# Tuning a nanobody against a bacterial cupredoxin

The target was a bacterial copper-binding protein of the cupredoxin family, possibly a single domain of a longer chain. The binder was a nanobody of 114 residues.

Target sequence: MPRTRRALAALALFAALAWLTPAAQAGDTAITIDNFSFTPARVTVPAGTHVVWTNRDDIPHTVTSDDKPRTLKSSPLDTGDQYSMTFDKPGTYAYFCSLHPHMQGTVVVQ

Starting nanobody: QVQLVETGGGLVQPGGSLRLSCTASGFTSSHKFMTWYRQAPGKQRELVAVISIRTDKTNYTDSVRGRFTISRDNTKNMVYLQMNSLKPEDTAVYYCNVSGNDSWGQGTQVTVSS

In silico complex, binder last:
Amino acid sequence: MPRTRRALAALALFAALAWLTPAAQAGDTAITIDNFSFTPARVTVPAGTHVVWTNRDDIPHTVTSDDKPRTLKSSPLDTGDQYSMTFDKPGTYAYFCSLHPHMQGTVVVQ
Amino acid sequence: QVQLVETGGGLVQPGGSLRLSCTASGFTSSHKFMTWYRQAPGKQRELVAVISIRTDKTNYTDSVRGRFTISRDNTKNMVYLQMNSLKPEDTAVYYCNVSGNDSWGQGTQVTVSS
């Protein structure tokens, strides 16, 4: 049996694998709540992005917007708790901690 | 299902005091906080105070800090809001809740007016 037929089959399998790039997942955008701060304080994401806040501070915080109706309205988050939102609509979404209104952040959706 | 009953609201003059009570039942250990919210006319409901069920640590929104005190009964099913030095800006329907619960009681009206 000619070795060239095995090489062509191997090349075809390798070419098929070369075209199977992993889809870039729309990865979660992480925002950390720590030391009375949102980090990053401003994030720019494409529409459809799933944004996740994690409280790593030792006191409770919230993620609260002041729009009507509120786009962001978490319950109090204890240490390790998370809040998330998928942003489908382009815009600028300002938010704050309702327990510490000087703690402010922004999600810009394009 | 969580059930919430708020009482203790009323009409009071500026500088006065009220004590709100809440019976909260049907919650589980997955609910970490008992809370008070308020909704003023034409405004959205806003968080006022929170108490940890496990540690009894408290926190408050800045507008009430030093004037309001959240507490709960050792029996775990009651939460209170002691409101001192009341201002007209405190006029609202007050609601209790537990963290993570999306249903609400009827609330109790607080009116601060001369």
């Amino acid at each position: 049996m000619p070795r060239t037929r095995r090489a062509l089959a191997a090349l075809a399998l390798f070419a098929a694998l070369a075209w199977l790039t992993p889809a870039a997942q729309a990865g979660d955008t992480a925002i950390t709540i720590d030391n009375f701060s949102f980090t990053p304080a401003r994030v720019t994401v494409p529409a459809g992005t799933h944004v996740v806040w994690t409280n790593r501070d030792d006191i409770p915080h919230t993620v609260t917007s002041d729009d009507k109706p509120r786009t962001l309205k978490s319950s109090p988050l204890d240490t390790g708790d998370q809040y998330s939102m998928t942003f489908d609509k382009p815009g600028t979404y300002a938010y704050f901690c309702s327990l510490h209104p000087h703690m402010q952040g922004t999600v810009v959706v394009q | 299902q969580v059930q919430l009953v708020e009482t203790g609201g009323g009409l009071v003059q500026p500088g006065g005091s009220l004590r709100l009570s809440c019976t909260a039942s049907g919650f589980t250990s997955s609910h970490k906080f008992m809370t008070w919210y308020r909704q003023a006319p034409g405004k959205q409901r806003e968080l006022v105070a929170v108490i940890s069920i496990r540690t009894d640590k408290t926190n408050y929104t800045d507008s009430v800090r030093g004037r309001f005190t959240i507490s709960r009964d050792n029996t775990k099913n009651m939460v209170y809001l002691q409101m001192n030095s009341l201002k007209p800006e405190d006029t609202a329907v007050y609601y209790c809740n537990v963290s993570g619960n999306d249903s609400w009681g009827q609330g109790t009206q607080v009116t601060v007016s001369s």

The site on the target was made almost entirely of loops: Asp58 to Thr62, Asp67 to Arg70, Ser75 to Thr79 and Ser98 to Pro101, with Asp81 on a neighbouring strand. Residues are numbered sequentially along each chain, not by an antibody scheme.

All structures and binding outcomes described here were computed, and none was measured. Each variant was compared with the parent sequence, meaning the best design up to that point.

## 1. Lys32 to Val

Swapping the binder's Lys32, in CDR1, for Val lowered predicted affinity. The lysine had rested against the target's Asp81 and formed a salt bridge with it. Valine is short and uncharged, so it cannot pair with a carboxylate, which probably accounts for the drop. The variant could not be placed reliably on the target, leaving its own contacts unknown. The parent sequence was kept.

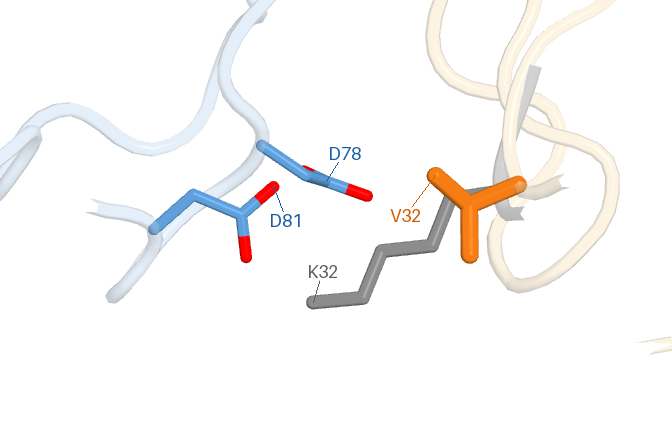
Lys32 to Val near the target's Asp78 and Asp81, with the old side chain in gray, the new one in orange and target residues in blue. Dashes in these pictures mark polar contacts in a single prediction; some don't hold up in repeat predictions, and the text doesn't count them.

## 2. Phe33 to Asp and Val50 to Gly

With Phe33 changed to Asp and Val50 to Gly, predicted affinity was lower. In the parent sequence, Phe33 of CDR1 lay across the target's Pro60, Pro76, Leu77 and Asp78, while Val50 of CDR2 met its Pro76 and Leu99.

This variant had no dependable binding mode. Aspartate would bring a negative charge near the target's Asp78, and glycine would leave a gap against a nonpolar surface. Either could have been responsible, and neither swap was retained.

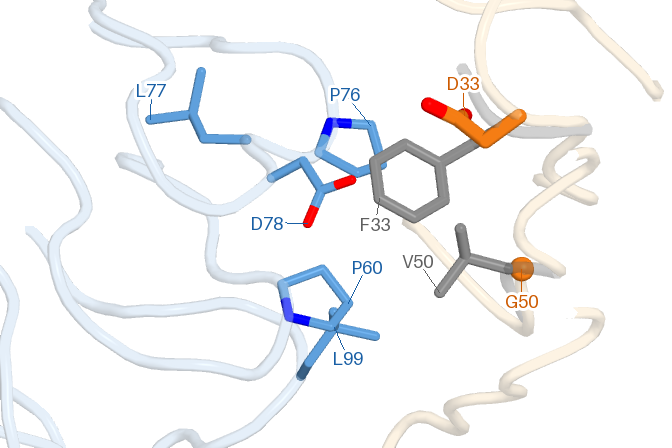
Phe33 to Asp and Val50 to Gly, overlaid on the parent's pose beside the target's Pro60, Pro76, Leu77, Asp78 and Leu99.

## 3. Val50 to Ile and Ser99 to Asp

Combining Val50 to Ile with Ser99 to Asp, in CDR3, reduced predicted affinity. The binder's Val50 had sat against the target's Pro76 and Leu99, whereas its Ser99 only grazed the target's Ser75 and Pro76. The new complex was too uncertain to read. One swap added bulk and the other added charge, and this variant could not separate their effects. The parent sequence stood.

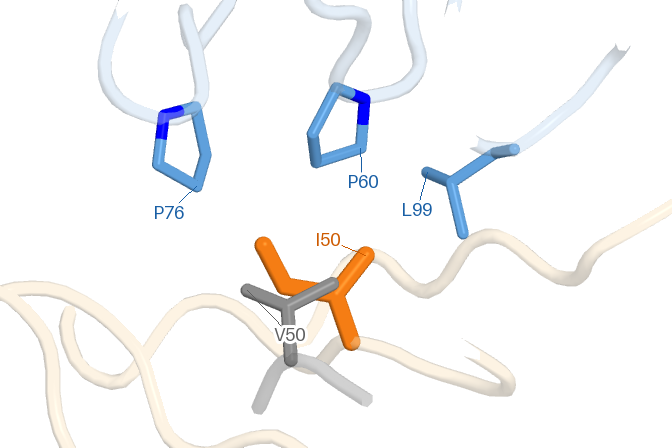
Val50 to Ile, shown with the target's Pro60, Pro76 and Leu99.

## 4. Val50 to Ile

On its own, Val50 to Ile also gave lower predicted affinity, so the previous drop did not require the aspartate. Isoleucine keeps valine's nonpolar, branched character and adds just one carbon. No trustworthy pose emerged, but the result suggested that there was little spare room beside the target's Pro76 and Leu99. Val50 stayed.

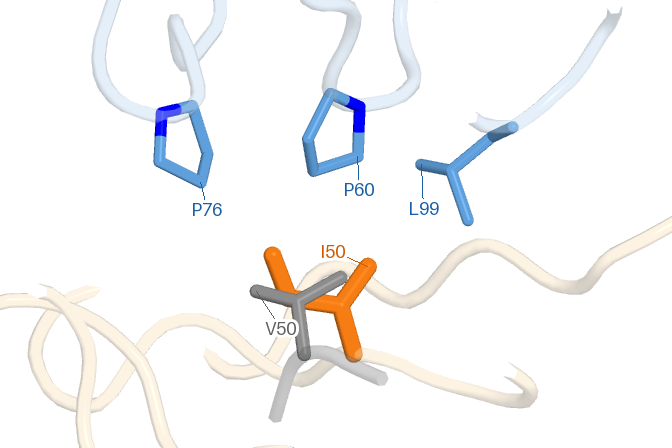
The single swap Val50 to Ile next to the target's Pro60, Pro76 and Leu99.

## 5. Phe33 to Gln and Gly100 to His

Predicted affinity fell when the binder's Phe33 became Gln and its Gly100 became His. Phe33 had covered the target's surface around Pro60 and Pro76, and Gly100 in CDR3 had used its backbone to hydrogen bond with the target's Ser75.

The variant's position on the target was unresolved. Glutamine offers a polar amide to largely nonpolar partners, while replacing glycine adds bulk and restricts the shapes a loop can take. Both were plausible costs, and both swaps were dropped.

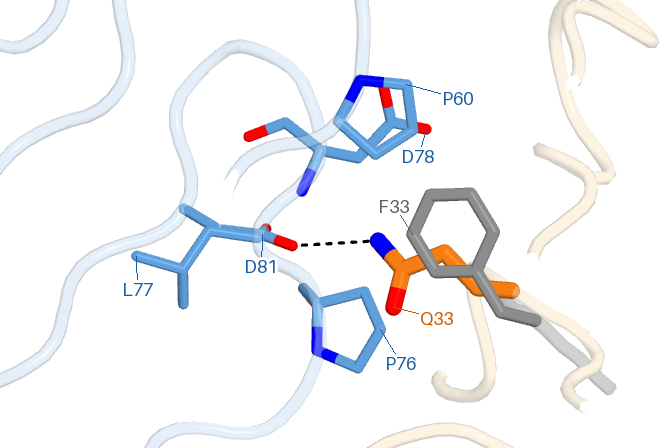
Phe33 to Gln among the target's Pro60, Pro76, Leu77, Asp78 and Asp81.

## 6. Val50 to His

Changing Val50 to His made predicted affinity far lower. In place of the compact valine that met the target's Pro76 and Leu99, the binder now carried a larger, polar ring. No reliable complex was obtained, though the outcome agreed with the isoleucine result: this space seemed to resist enlargement, and burying polar atoms may have added to the penalty. The parent sequence was unchanged.

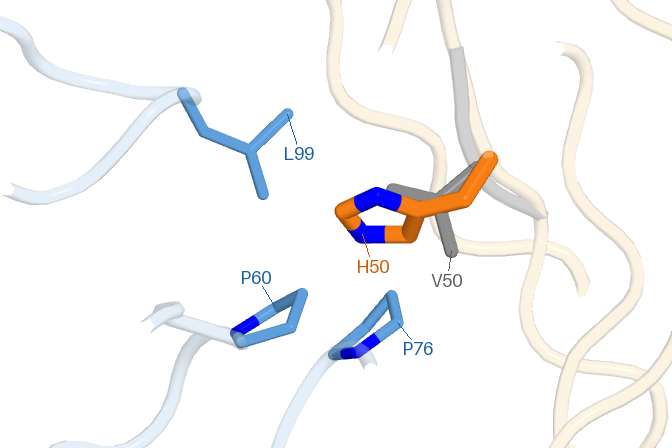
Val50 to His, superimposed on the parent's pose with the target's Pro60, Pro76 and Leu99.

## 7. Phe33 to Tyr

The swap of Phe33 to Tyr sharply lowered predicted affinity. Tyrosine differs only by a hydroxyl at the tip of the ring. That ring had been in contact with the target's Pro60, Pro76, Leu77 and Asp78, so the extra group may have lacked room or a hydrogen bond partner. Without a credible pose, this remained an inference. The swap was discarded.

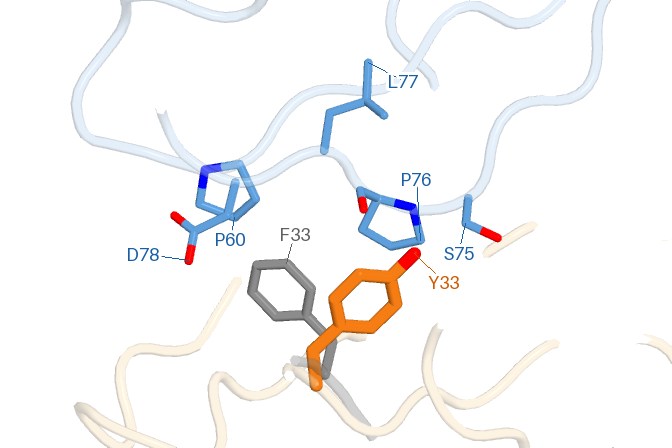
Phe33 to Tyr, placed on the parent's pose near the target's Pro60, Ser75, Pro76, Leu77 and Asp78.

## 8. Asn59 to Tyr and Ser99 to Leu

Asn59 to Tyr together with Ser99 to Leu left predicted affinity much lower. The binder's Asn59, in CDR2, had touched the target's Leu99 and hydrogen bonded to its His100. The binder's Ser99 had made only glancing contact with the target's Ser75 and Pro76.

Both replacements were considerably larger, so crowding at either position was possible. The variant could not be positioned with confidence, and the parent sequence remained in place.

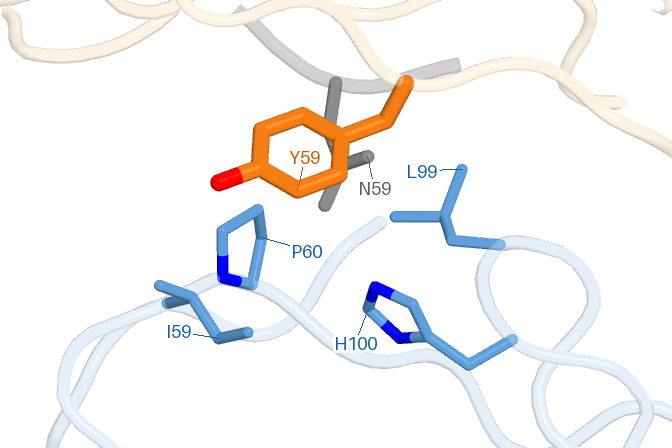
Asn59 to Tyr alongside the target's Ile59, Pro60, Leu99 and His100.

## 9. Phe33 to Trp and Val50 to Thr

For Phe33 to Trp paired with Val50 to Thr, predicted affinity was far lower, and no clear binding mode appeared. The original residues had both leaned on the target's Pro76. Tryptophan is substantially bulkier than phenylalanine, whereas threonine has nearly the shape of valine, with a hydroxyl replacing a methyl. Given the tyrosine result, the larger ring was the likelier cause, but this pair alone could not show it. Neither swap was carried forward.

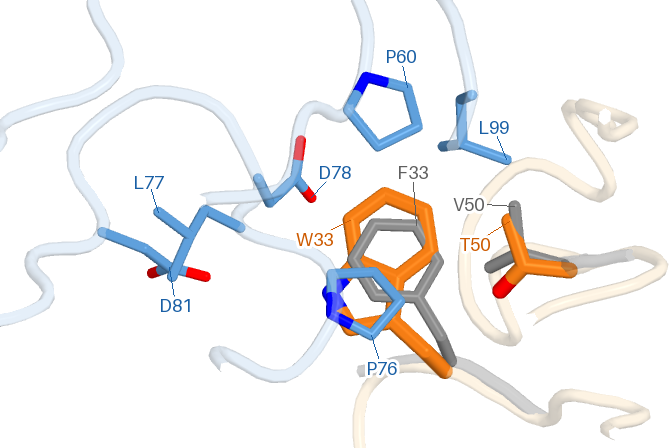
Phe33 to Trp and Val50 to Thr, laid over the parent's pose with the target's Pro60, Pro76, Leu77, Asp78, Asp81 and Leu99.

## 10. Phe33 to Ile and Val50 to Thr

For Phe33 to Ile paired with Val50 to Thr, predicted affinity was higher. Ile33 kept contact with the target's Pro60, Pro76 and Asp78 but no longer reached Leu77. Thr50 met the target's Pro76 and Leu99 as valine had. Elsewhere, the binder's Lys32 came to rest against the target's Asp78, and its Thr61 lost a hydrogen bond to the backbone of the target's Ser98.

This variant differed from the previous one only at position 33, so isoleucine was clearly preferred to tryptophan there. A smaller aliphatic side chain may have let the surfaces settle together more easily. The share of the gain due to Thr50 was unknown. Both swaps entered the parent sequence.

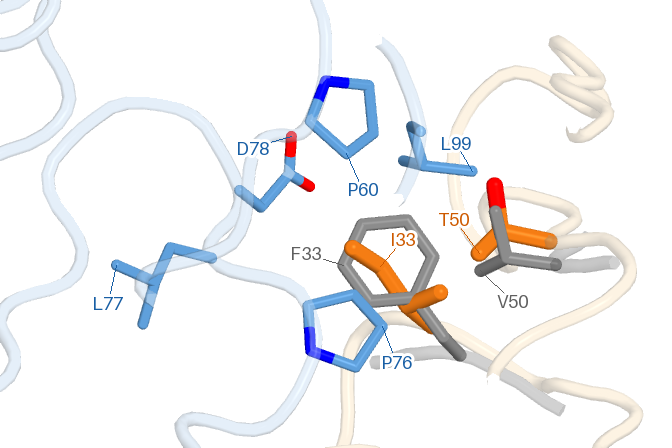
Phe33 to Ile and Val50 to Thr facing the target's Pro60, Pro76, Leu77, Asp78 and Leu99.

## 11. Ser52 to Arg

Replacing Ser52 in CDR2 with Arg raised predicted affinity. The serine had scarcely reached the target's Asp78. Arginine formed a salt bridge with that aspartate, hydrogen bonded to the backbone of the target's Asp58 and lay against its Pro60.

A long, positively charged side chain suits such an acidic surface, and it probably helped by spanning a gap that serine left open. Arg52 joined Ile33 and Thr50 in the parent sequence.

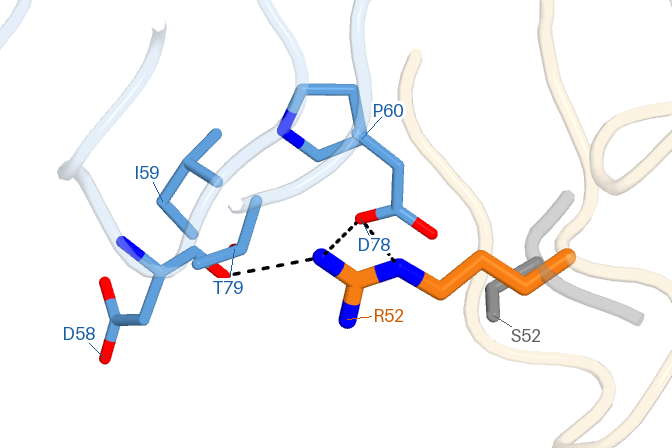
Ser52 to Arg with the target's Asp58, Ile59, Pro60, Asp78 and Thr79.

## 12. Ile33 to Leu

Predicted affinity rose with Ile33 to Leu. Leucine met the same target residues as isoleucine: Pro60, Pro76 and Asp78. Nearby, the binder's Lys32 gained close contact with the target's Asp81, while Thr50 drew away from the target's Leu99 and Arg52 from its Pro60.

These mixed changes did not explain the gain. Leucine is the same size as isoleucine but branches farther from the backbone, which may have made a better fit. Leu33 was carried forward.

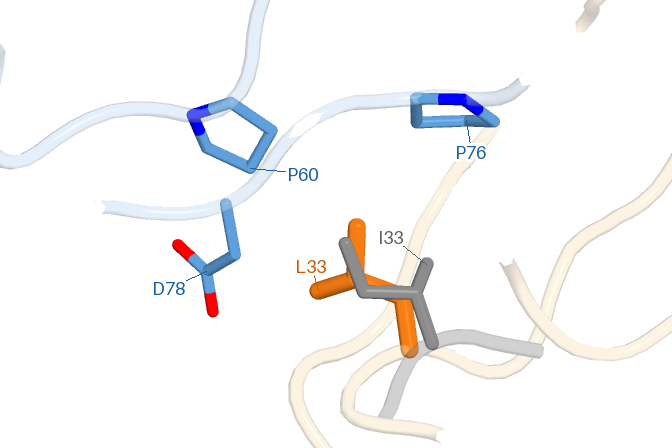
Ile33 to Leu against the target's Pro60, Pro76 and Asp78.

## 13. Asn59 to Ser

Shortening Asn59 to Ser resulted in lower predicted affinity. In this parent sequence, the binder's Asn59 only brushed the target's Ile59, Pro60, Leu99 and His100. The serine sat against the target's Leu99, so the contacts gave no obvious reason for the decline. A small polar group may simply have been a poor partner for leucine. Asn59 was retained.

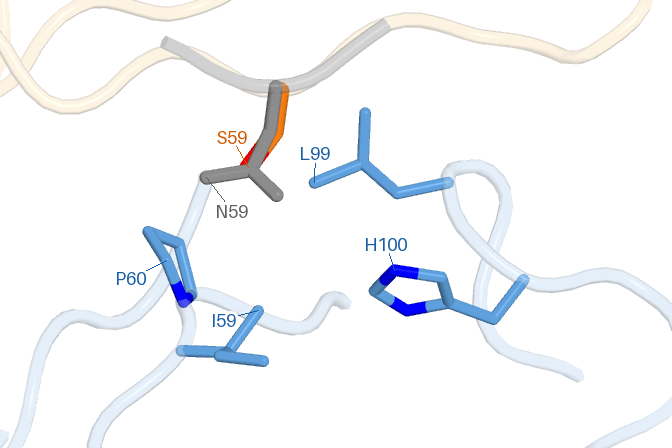
Asn59 to Ser near the target's Ile59, Pro60, Leu99 and His100.

## 14. Thr50 to Ser

Thr50 to Ser brought a large fall in predicted affinity. The threonine had rested on the target's Pro76, and the serine variant had no well-defined pose. Serine keeps the hydroxyl but lacks the methyl branch, suggesting that the branch supplied the useful packing. Position 50 now appeared sensitive to shrinking as well as to growth. The parent sequence kept Thr50.

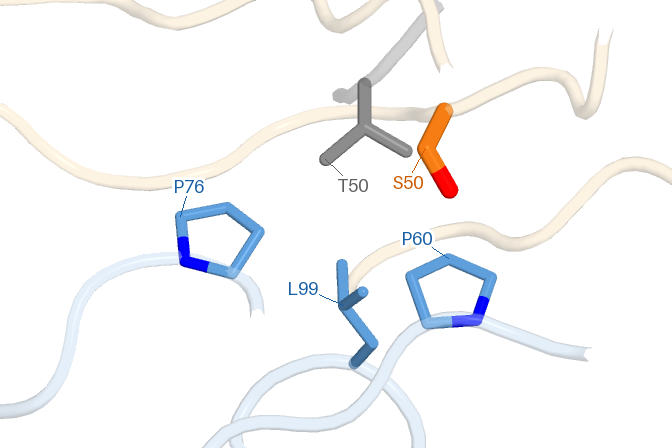
Thr50 to Ser beside the target's Pro60, Pro76 and Leu99.

## 15. Thr50 to Val and Asn59 to Val

Making both Thr50 and Asn59 into Val gave higher predicted affinity. Val50, the starting residue restored, touched the target's Leu99 as well as Pro76. Val59 also settled against that leucine, where asparagine had made only light contact. The binder's Lys32 lost its close packing on the target's Asp81 but kept the salt bridge.

Bringing nonpolar side chains around the target's Leu99 probably shielded it better from water. Neither swap was tested alone in this background, so the gain belonged to the pair. Both became part of the parent sequence.

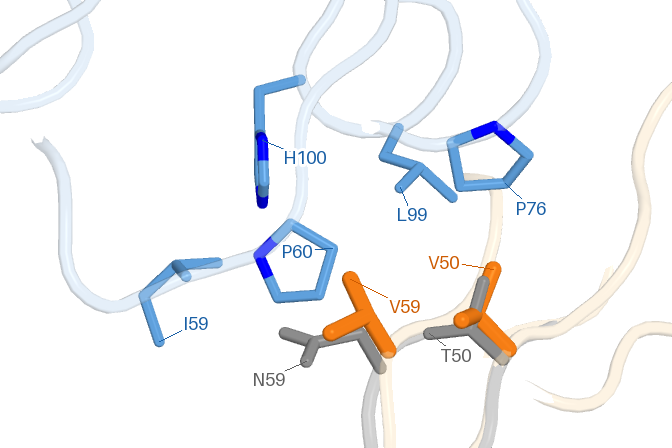
Thr50 to Val and Asn59 to Val with the target's Ile59, Pro60, Pro76, Leu99 and His100.

## 16. Lys32 to Ile

When Lys32 was swapped for Ile, predicted affinity was lower. The lysine had lain along the target's Asp78, hydrogen bonded to the backbone of Thr79 and formed a salt bridge with Asp81. Isoleucine made no lasting contact with the target. Together with the earlier valine result, this suggested that the position depended on lysine's reach and positive charge. Lys32 stayed.

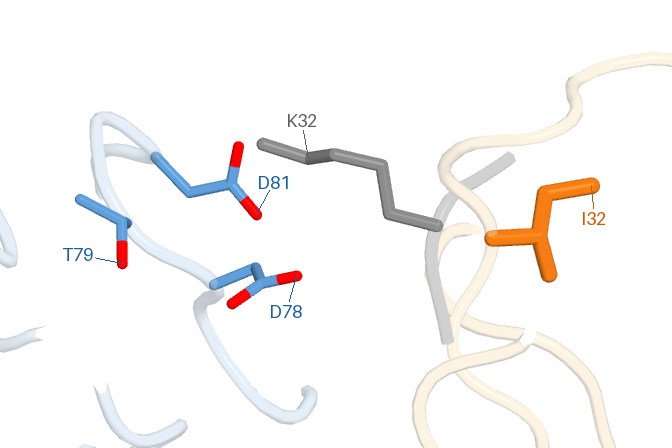
Lys32 to Ile near the target's Asp78, Thr79 and Asp81.

## 17. Leu33 to Asn and Arg52 to Ser

Leu33 to Asn combined with Arg52 to Ser made predicted affinity much lower. Asn33 hydrogen bonded to the backbone of the target's Pro76 but gave up leucine's packing on Pro60, Pro76 and Asp78. Ser52 hydrogen bonded to the target's Asp78, losing arginine's salt bridge and its bond to the Asp58 backbone.

Elsewhere, the binder's Lys57 formed a salt bridge with the target's Asp58, and Val50 reached the target's Pro60. The binder's Lys32 moved against the target's Asp81 but lost its bond to Thr79. The new contacts apparently could not make up for the lost packing and charge pairing, although the cost could not be divided between the swaps. Neither was kept.

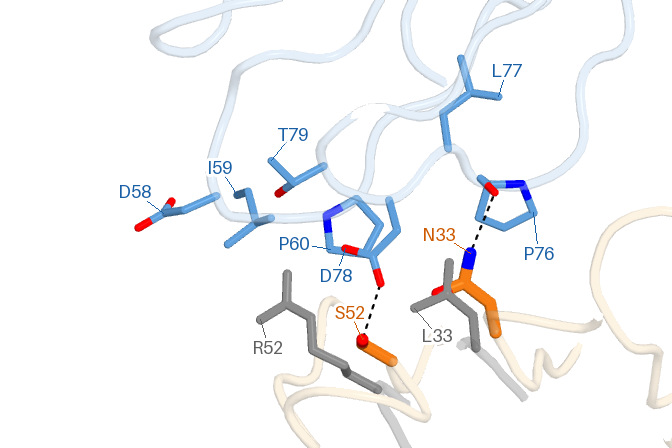
Leu33 to Asn and Arg52 to Ser among the target's Asp58, Ile59, Pro60, Pro76, Leu77, Asp78 and Thr79.

## The best design

Variant 15 was the best overall, with far higher predicted affinity than the starting nanobody and a confidently modelled interface. It differed from the start by Phe33 to Leu, Ser52 to Arg and Asn59 to Val.

Final sequence: QVQLVETGGGLVQPGGSLRLSCTASGFTSSHKLMTWYRQAPGKQRELVAVIRIRTDKTVYTDSVRGRFTISRDNTKNMVYLQMNSLKPEDTAVYYCNVSGNDSWGQGTQVTVSS

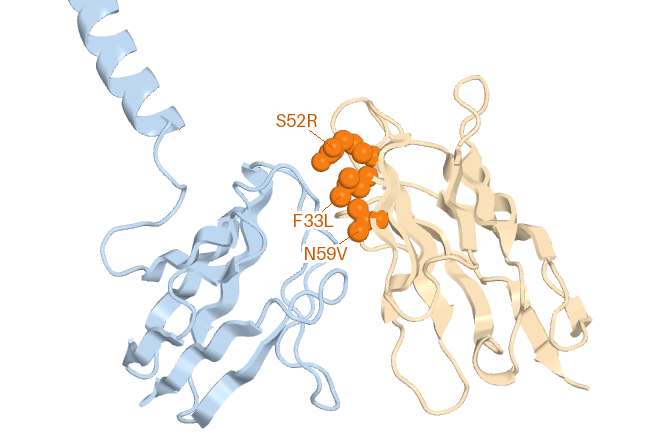
The whole final complex, with the target in pale blue, the binder in pale orange and the side chains that differ from the start as orange spheres.

## What this target wants from a binder

The predictions favored modest nonpolar side chains over the target's Pro60, Pro76 and Leu99. Leucine did best at binder position 33. Position 50 suited the small branched shape of valine or threonine, and valine at 59 fared well alongside Val50.

Beside this patch, the predictions favored long, positive side chains: the binder's Lys32 for the target's Asp81, and Arg52 for its Asp78.

Other binder residues completed the modelled interface. Thr35 and Leu47 rested on the target's Pro76, with Leu47 also meeting its Leu99, and Gln44 gripped the target's loop from Asp67 to Arg70. These were never varied. The binder's Ser99 and Gly100 hydrogen bonded to the target's Ser75 and were changed only in pairs of swaps, so their individual importance remained uncertain.

The predictions argued against nonpolar replacements for Lys32, larger rings at 33, anything bigger than valine or as small as serine at 50, and serine at 59. Variants with polar residues at 33 also had lower predicted affinity, though each carried a second swap. Overall, they favored a snug nonpolar centre bordered by positive charges that reach the target's aspartates.